The starting design is a 69-residue minibinder that lays its third strand along a strand of the target, an alpha/beta fold hydrolase from Carnobacterium. No assay stands behind what follows: structures and effects on binding alike are computed.

Target sequence: MTINYEFPTPTLISVNGVELEVFEAGQKNWGRPIVLCHGWPEHAFSWRYQVTPLVEAGYHVIIPNQRGYGESSRPKEVIKYDIEHLTGDLVALLDHYQYKDAIFMGHDWGANVVWSMALLYPERVSKMINLSLPYQDRGETLA

Starting design: SPYEELEVQLTRDGRLRIILPDRPVFVNIRADREGRVSVTAIDDRGRVRSESARMRDGIADVVVRLPRN

The binder's Val25, Val27, Ile29 and Ala31 pair through backbone hydrogen bonds with the target's Met128, Asn130 and Ser132. Binder Phe26 rests against target Trp109, Trp115 and Met128, while binder Leu10, Arg12 and Met55 gather around target Leu142. Each variant alters the template, the best binder so far, which is initially this design.

## Variant 1

Bearing the L10Y, F26V and V27E changes, the binder is predicted to bind much less strongly. It cannot be placed reliably, so the explanation rests on the template. Valine likely covers less of the target's tryptophans than Phe26 does, and glutamate would put a charge beside the target's nonpolar Ile129.

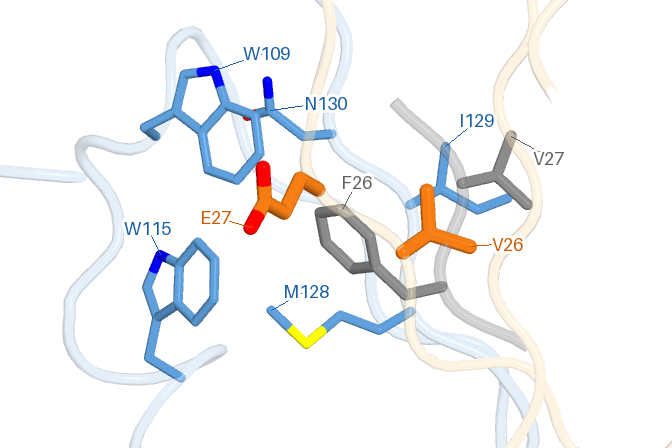
V27E and F26V laid onto the template's pose near target Trp109, Trp115 and Ile129, with old side chains gray, new ones orange and target residues blue. Only one of the repeated predictions is pictured each time, with dashes for its possible hydrogen bonds; some don't hold up in repeat predictions, and the text doesn't count them.

## Variant 2

The R12M, A31N variant shows poorer predicted binding. Met12 gives up the arginine's hold on target Leu142 and Ala143. Asn31 keeps its strand pairing but meets target Pro134 instead of Leu142. Binder Leu10 and Met55 also leave Leu142, so the loss of that cluster may be the cost.

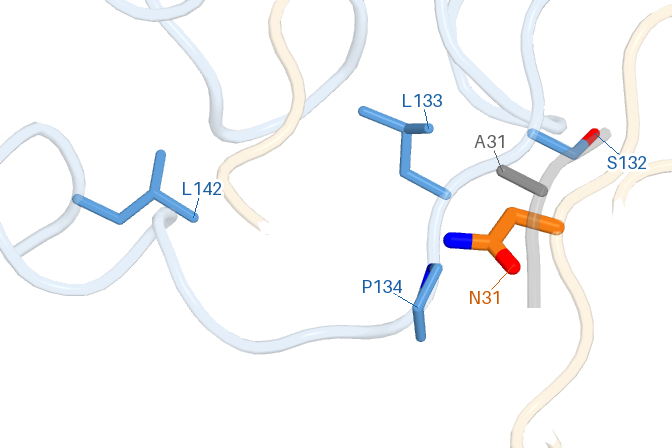
A31N beside target Ser132, Pro134 and Leu142.

## Variant 3

It would seem that L10F, P24L and V27I leave predicted affinity lower. Ile27 reproduces the valine's contacts, and Leu24 only grazes the target. Phe10 moves from target Leu142 to Leu133, while binder Arg12 loses its hydrogen bond to target Ala143. The added bulk appears to gain little.

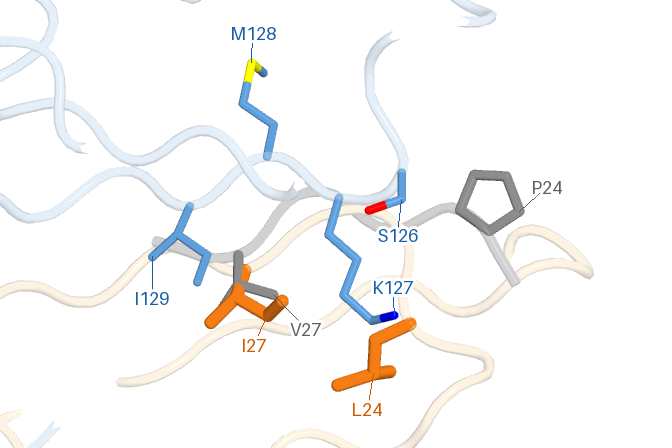
V27I and P24L near target Ser126, Lys127 and Ile129.

## Variant 4

With V27I, A31Q and E34F, the binder is expected to bind less strongly. Ile27 again matches valine, and Phe34 finds no lasting partner. Gln31, like asparagine before it, trades target Leu142 for Pro134 and loosens neighbouring contacts, suggesting that a small side chain fits better here.

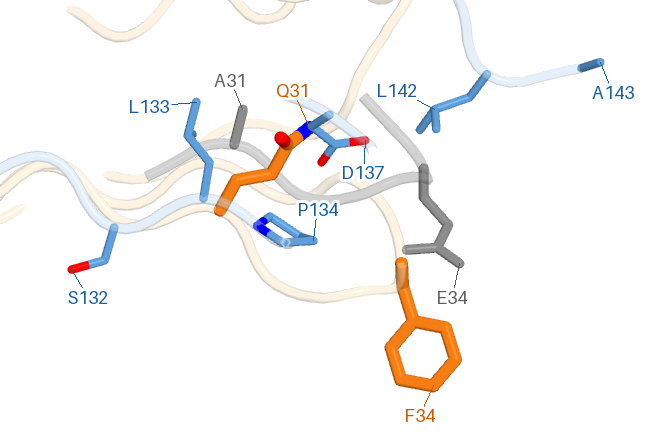
A31Q and E34F near target Pro134, Leu142 and Ala143.

## Variant 5

The G14R, I19V, P24A variant shows better predicted binding and becomes the template. Where glycine only brushed target Gln50, Arg14 lies against target Ile3, Tyr49, Leu133 and Leu142, and hydrogen-bonds to Gln50 and the Pro134 backbone. Arginine's long aliphatic stem and polar tip suit such mixed surroundings. Val19 and Ala24 add no contacts, so Arg14 is the likeliest contributor, though it is not tested alone.

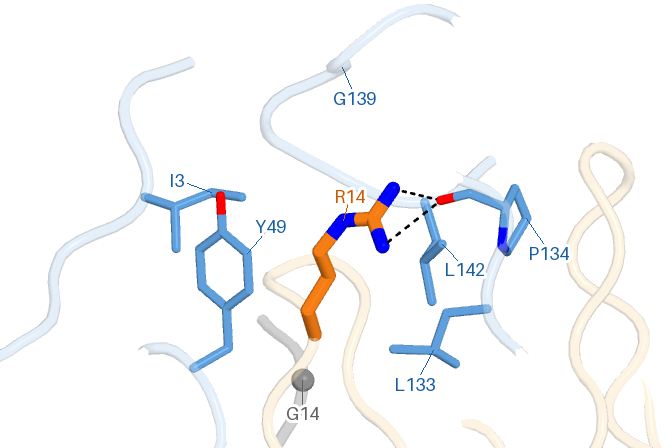
G14R among target Ile3, Tyr49, Leu133, Pro134 and Leu142.

## Variant 6

It would seem that T11Y, D13I and L20M leave predicted affinity about where it was. The binder settles differently: Tyr11 hydrogen-bonds to target Glu42 and His107, Ile13 meets target Leu133, and binder Glu4 forms salt bridges with target Arg32 and Lys127. These gains may be offset as Met20 eases off Lys127 and binder Arg14 leaves target Ile3 and Tyr49. The template stays.

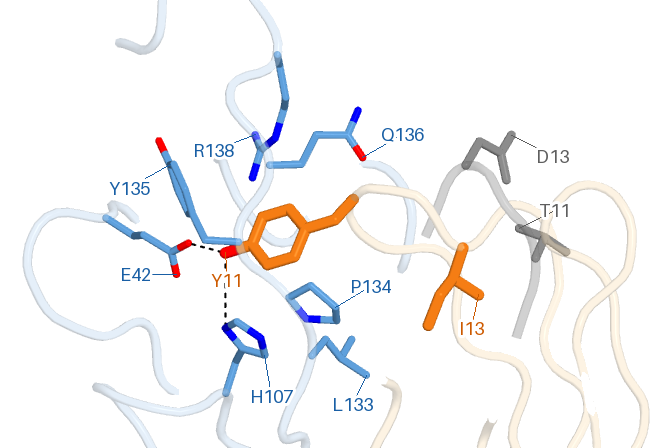
T11Y and D13I near target Glu42, His107 and Leu133, with the old binder laid onto the new pose.

## Variant 7

Bearing R12M, L16A and I18F, the binder is predicted to bind far less strongly, and no dependable placement emerges. Alanine probably cannot reach target Met105 and Leu131 as Leu16 does, and methionine lacks Arg12's hydrogen-bonding tip. Phe18 also adds bulk near target Tyr59 and Ile129; the three effects cannot be separated.

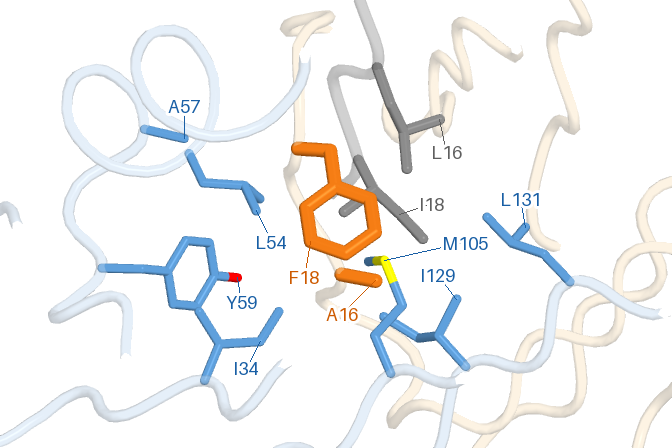
I18F and L16A near target Tyr59, Met105, Ile129 and Leu131.

## Variant 8

The R14E, G35E variant shows much poorer predicted binding. Neither glutamate holds on to the target, and the binder repositions, with its Leu10 leaving target Leu142 and its Arg15 leaving target Pro53. Glutamate is shorter than arginine and cannot donate a hydrogen bond to a backbone carbonyl, which may explain why position 14 disengages.

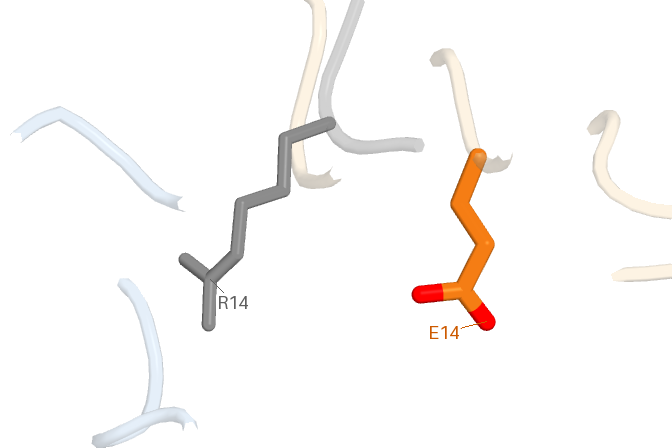
R14E with the old binder laid onto the new pose and no target residue close enough to draw.

## Variant 9

It would seem that T11E, L16N and V27K leave predicted affinity far lower. The complex is too uncertain to read. In the template, Thr11 hardly engages, but Leu16 covers target Met105 and Leu131, and Val27 covers target Ile129. Polar and charged replacements plausibly suit this greasy surface poorly.

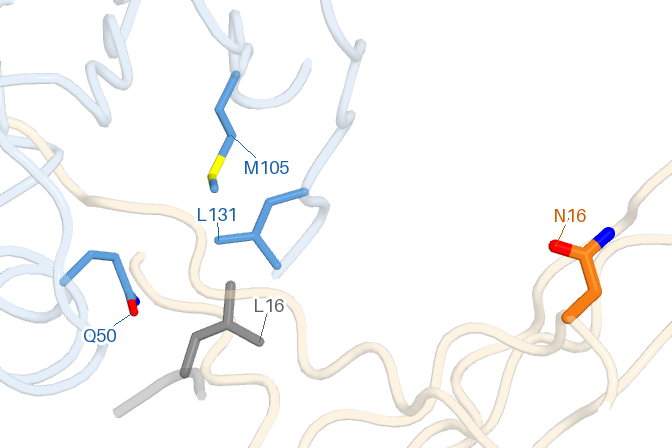
L16N laid onto the template's pose near target Gln50, Met105 and Leu131.

## Variant 10

Carrying L10D and A24P, the binder is expected to bind less strongly. Asp10 gains a salt bridge to target Arg138 but abandons target Leu133 and Leu142, while Pro24 skims target Ser126 much as alanine does. The salt bridge apparently does not repay the lost nonpolar contact, though the proline may contribute.

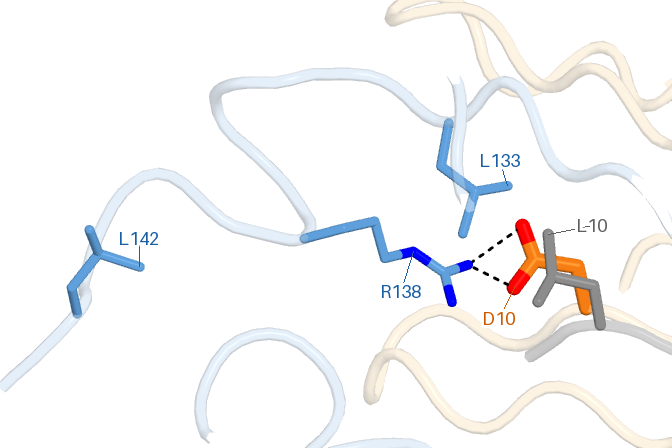
L10D near target Leu133, Arg138 and Leu142.

## Variant 11

The R14E, I29N, R30L variant shows much poorer predicted binding, with no trustworthy docked position. Besides removing Arg14 again, it puts a polar amide where Ile29 covers target Leu131, and replaces Arg30, which leans on target Ser132. Any of these could matter.

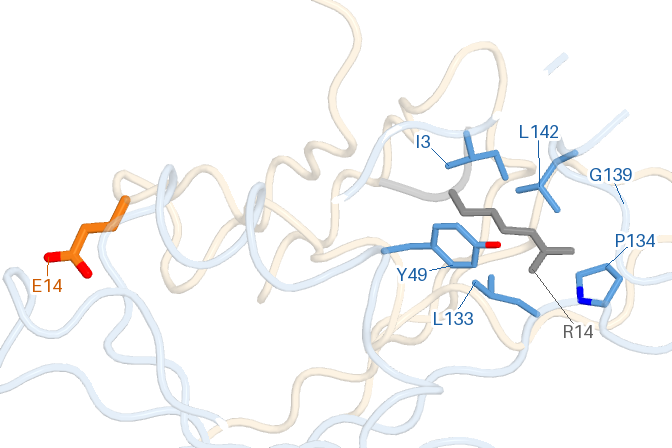
R14E laid onto the template's pose near target Tyr49, Leu133 and Pro134.

## Variant 12

It would seem that Q9R and V63I leave predicted affinity higher, and both enter the template. Neither position contacts the target steadily, before or after, so direct contacts do not explain the gain. Elsewhere, the backbone of binder Pro21 and Asp22 now hydrogen-bonds to target Lys127, while binder Arg12 loses its bond to target Ala143.

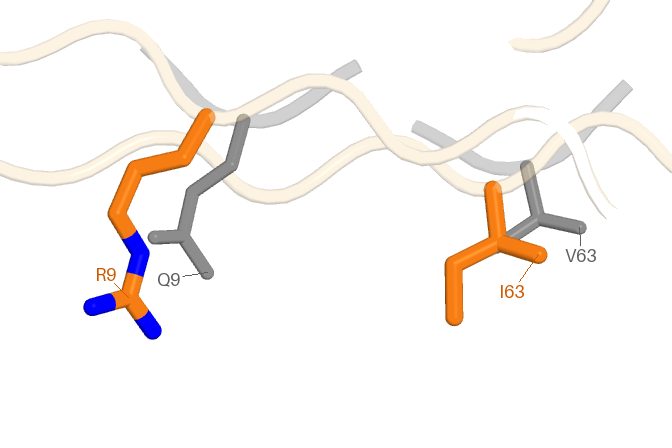
Q9R and V63I, with no target residue close enough to draw.

## Variant 13

Bearing R14G and A24P, which restore two starting residues, the binder is predicted to bind much less strongly. Gly14 keeps the backbone bond to target Gln50 but loses the side-chain contacts with target Tyr49, Leu133, Gln136 and Leu142. Pro24 lacks the backbone bond that Ala24 now makes to target Lys127, and binder Asp22 lets go too. Both reversions probably count.

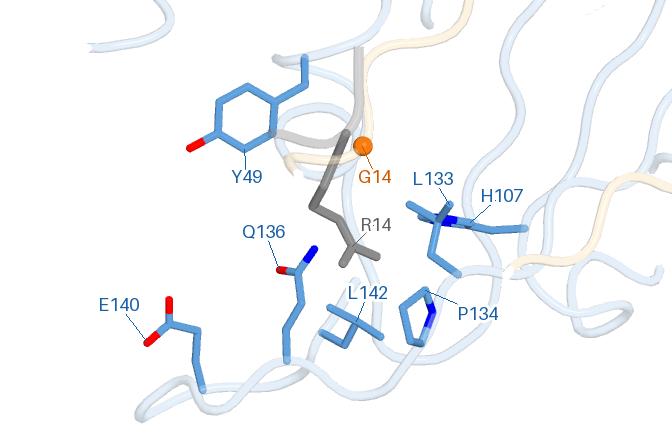
R14G near target Tyr49, Leu133, Gln136 and Leu142.

## Variant 14

The R15D, A24D, I29L variant shows far poorer predicted binding. Leu29 preserves the strand pairing and the contact with target Leu131, so the aspartates are likelier causes. Asp15 loses the arginine's bond to the target's Asn4 backbone and only grazes target Pro53. Binder Pro21, Asp22 and Asp24 all lack their backbone bonds to target Lys127, despite the added negative charge nearby.

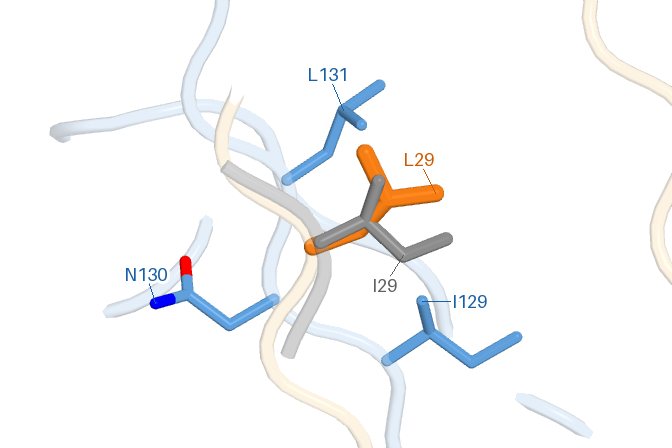
I29L beside target Ile129, Asn130 and Leu131.

## Variant 15

It would seem that L10N, R12W and V27S leave predicted affinity lower. Asn10 and Trp12 both leave target Leu142, the tryptophan meeting target Met1 instead, and binder Arg14 loses much of its footing. Ser27 still pairs with the target strand but no longer covers Ile129. Backbone pairing alone seems insufficient.

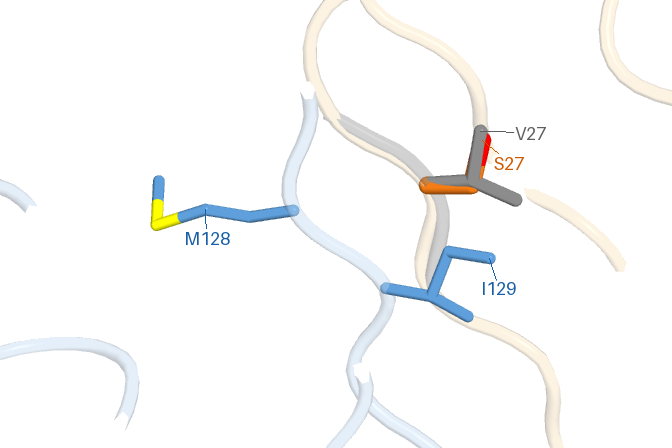
V27S beside target Met128 and Ile129.

## Variant 16

With R23A, A24N and R33I, the binder is expected to bind far less strongly. Position 23 stays peripheral, but Asn24 loses the backbone bond to target Lys127. Ile33 only brushes target Pro134 and drops the arginine's bond to the Tyr135 backbone. Weakening both ends of the paired strand may account for the drop.

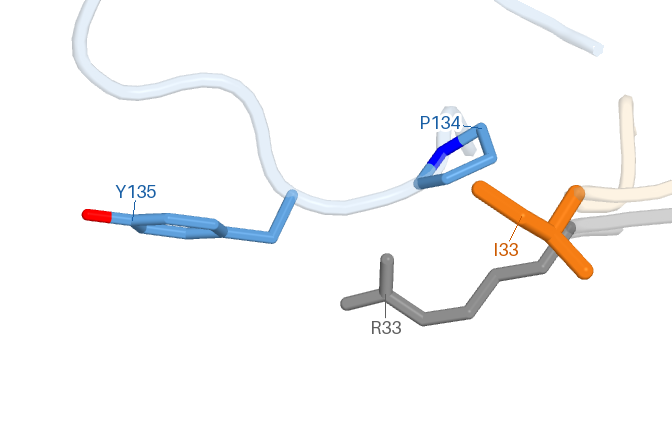
R33I near target Pro134 and Tyr135.

## Variant 17

The E7P, A53S, V62I variant shows better predicted binding and becomes the template. None of these positions engages the target steadily, so any benefit is presumably indirect. The backbones of binder Leu16 and Leu20 gain hydrogen bonds to target Gln50 and Tyr59 respectively, even as binder Leu10 and Arg12 lose contacts with target Leu142.

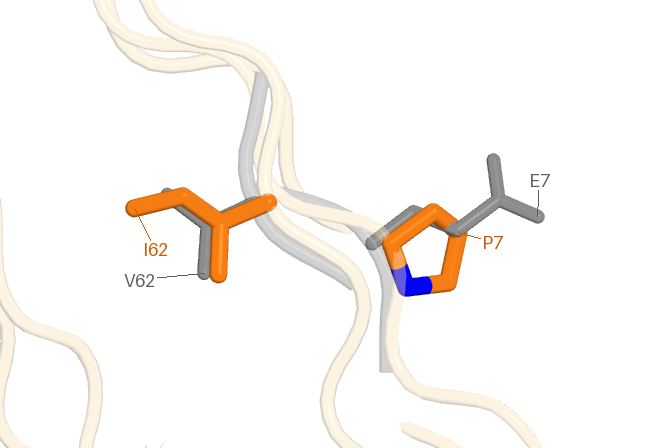
E7P and V62I, with no target residue close enough to draw.

## Variant 18

It would seem that R14L and I18V leave predicted affinity much lower. Leu14 keeps none of the arginine's contacts, Val18 falls away from target Ile129, and the binder moves, releasing target Asn4 and Pro53 from its Arg15. Hydrophobicity without arginine's reach and polar tip appears inadequate at position 14, although shortening Ile18 may share the blame.

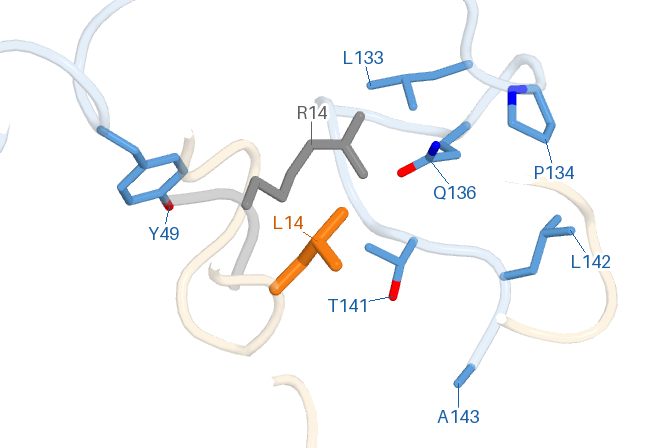
R14L near target Tyr49, Leu133, Gln136 and Leu142.

## The resulting design

The best design overall is variant 17, which carries E7P, Q9R, G14R, I19V, P24A, A53S, V62I and V63I. It is predicted to bind far better than the start, with a confidently modelled interface.

Final design: SPYEELPVRLTRDRRLRIVLPDRAVFVNIRADREGRVSVTAIDDRGRVRSESSRMRDGIADIIVRLPRN

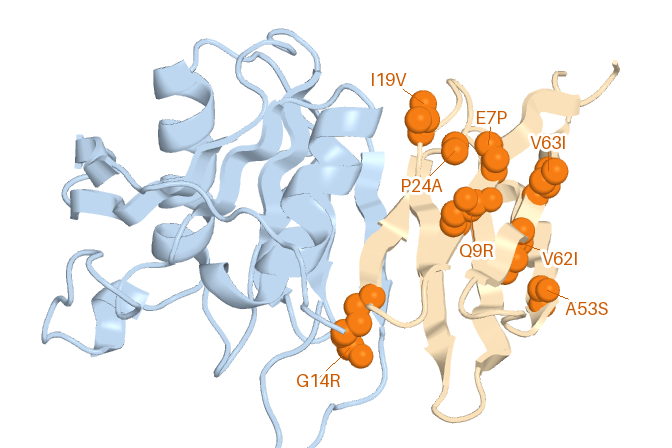
The whole final complex, with the target pale blue, the binder pale orange and side chains that differ from the start as orange spheres.

## What this target wants

The predictions favor a binder strand, here residues 25 to 31, paired with the target's Met128, Asn130 and Ser132. Along it they favor an aromatic at 26 against target Trp109 and Trp115, branched nonpolar side chains at 27 and 29 near target Ile129 and Leu131, and a small residue at 31.

Arginine at binder position 14 is the best-supported choice, spanning target Tyr49, Leu133 and Leu142 while bonding to the Pro134 backbone. Arginines at 15 and 33 likewise reach target backbone, at Asn4 and Tyr135. Aliphatic residues are favored at binder positions 10, 16, 18 and 20, as is alanine at 24, in a loop whose backbone engages target Lys127.

The predictions argue against glycine, glutamate or leucine at 14, polar or charged residues at 10, 16, 27 and 29, and larger amides at 31. A new salt bridge is not enough to ensure a gain, while changes away from the interface can help. Every variant combines several changes, so each single-position preference remains an inference.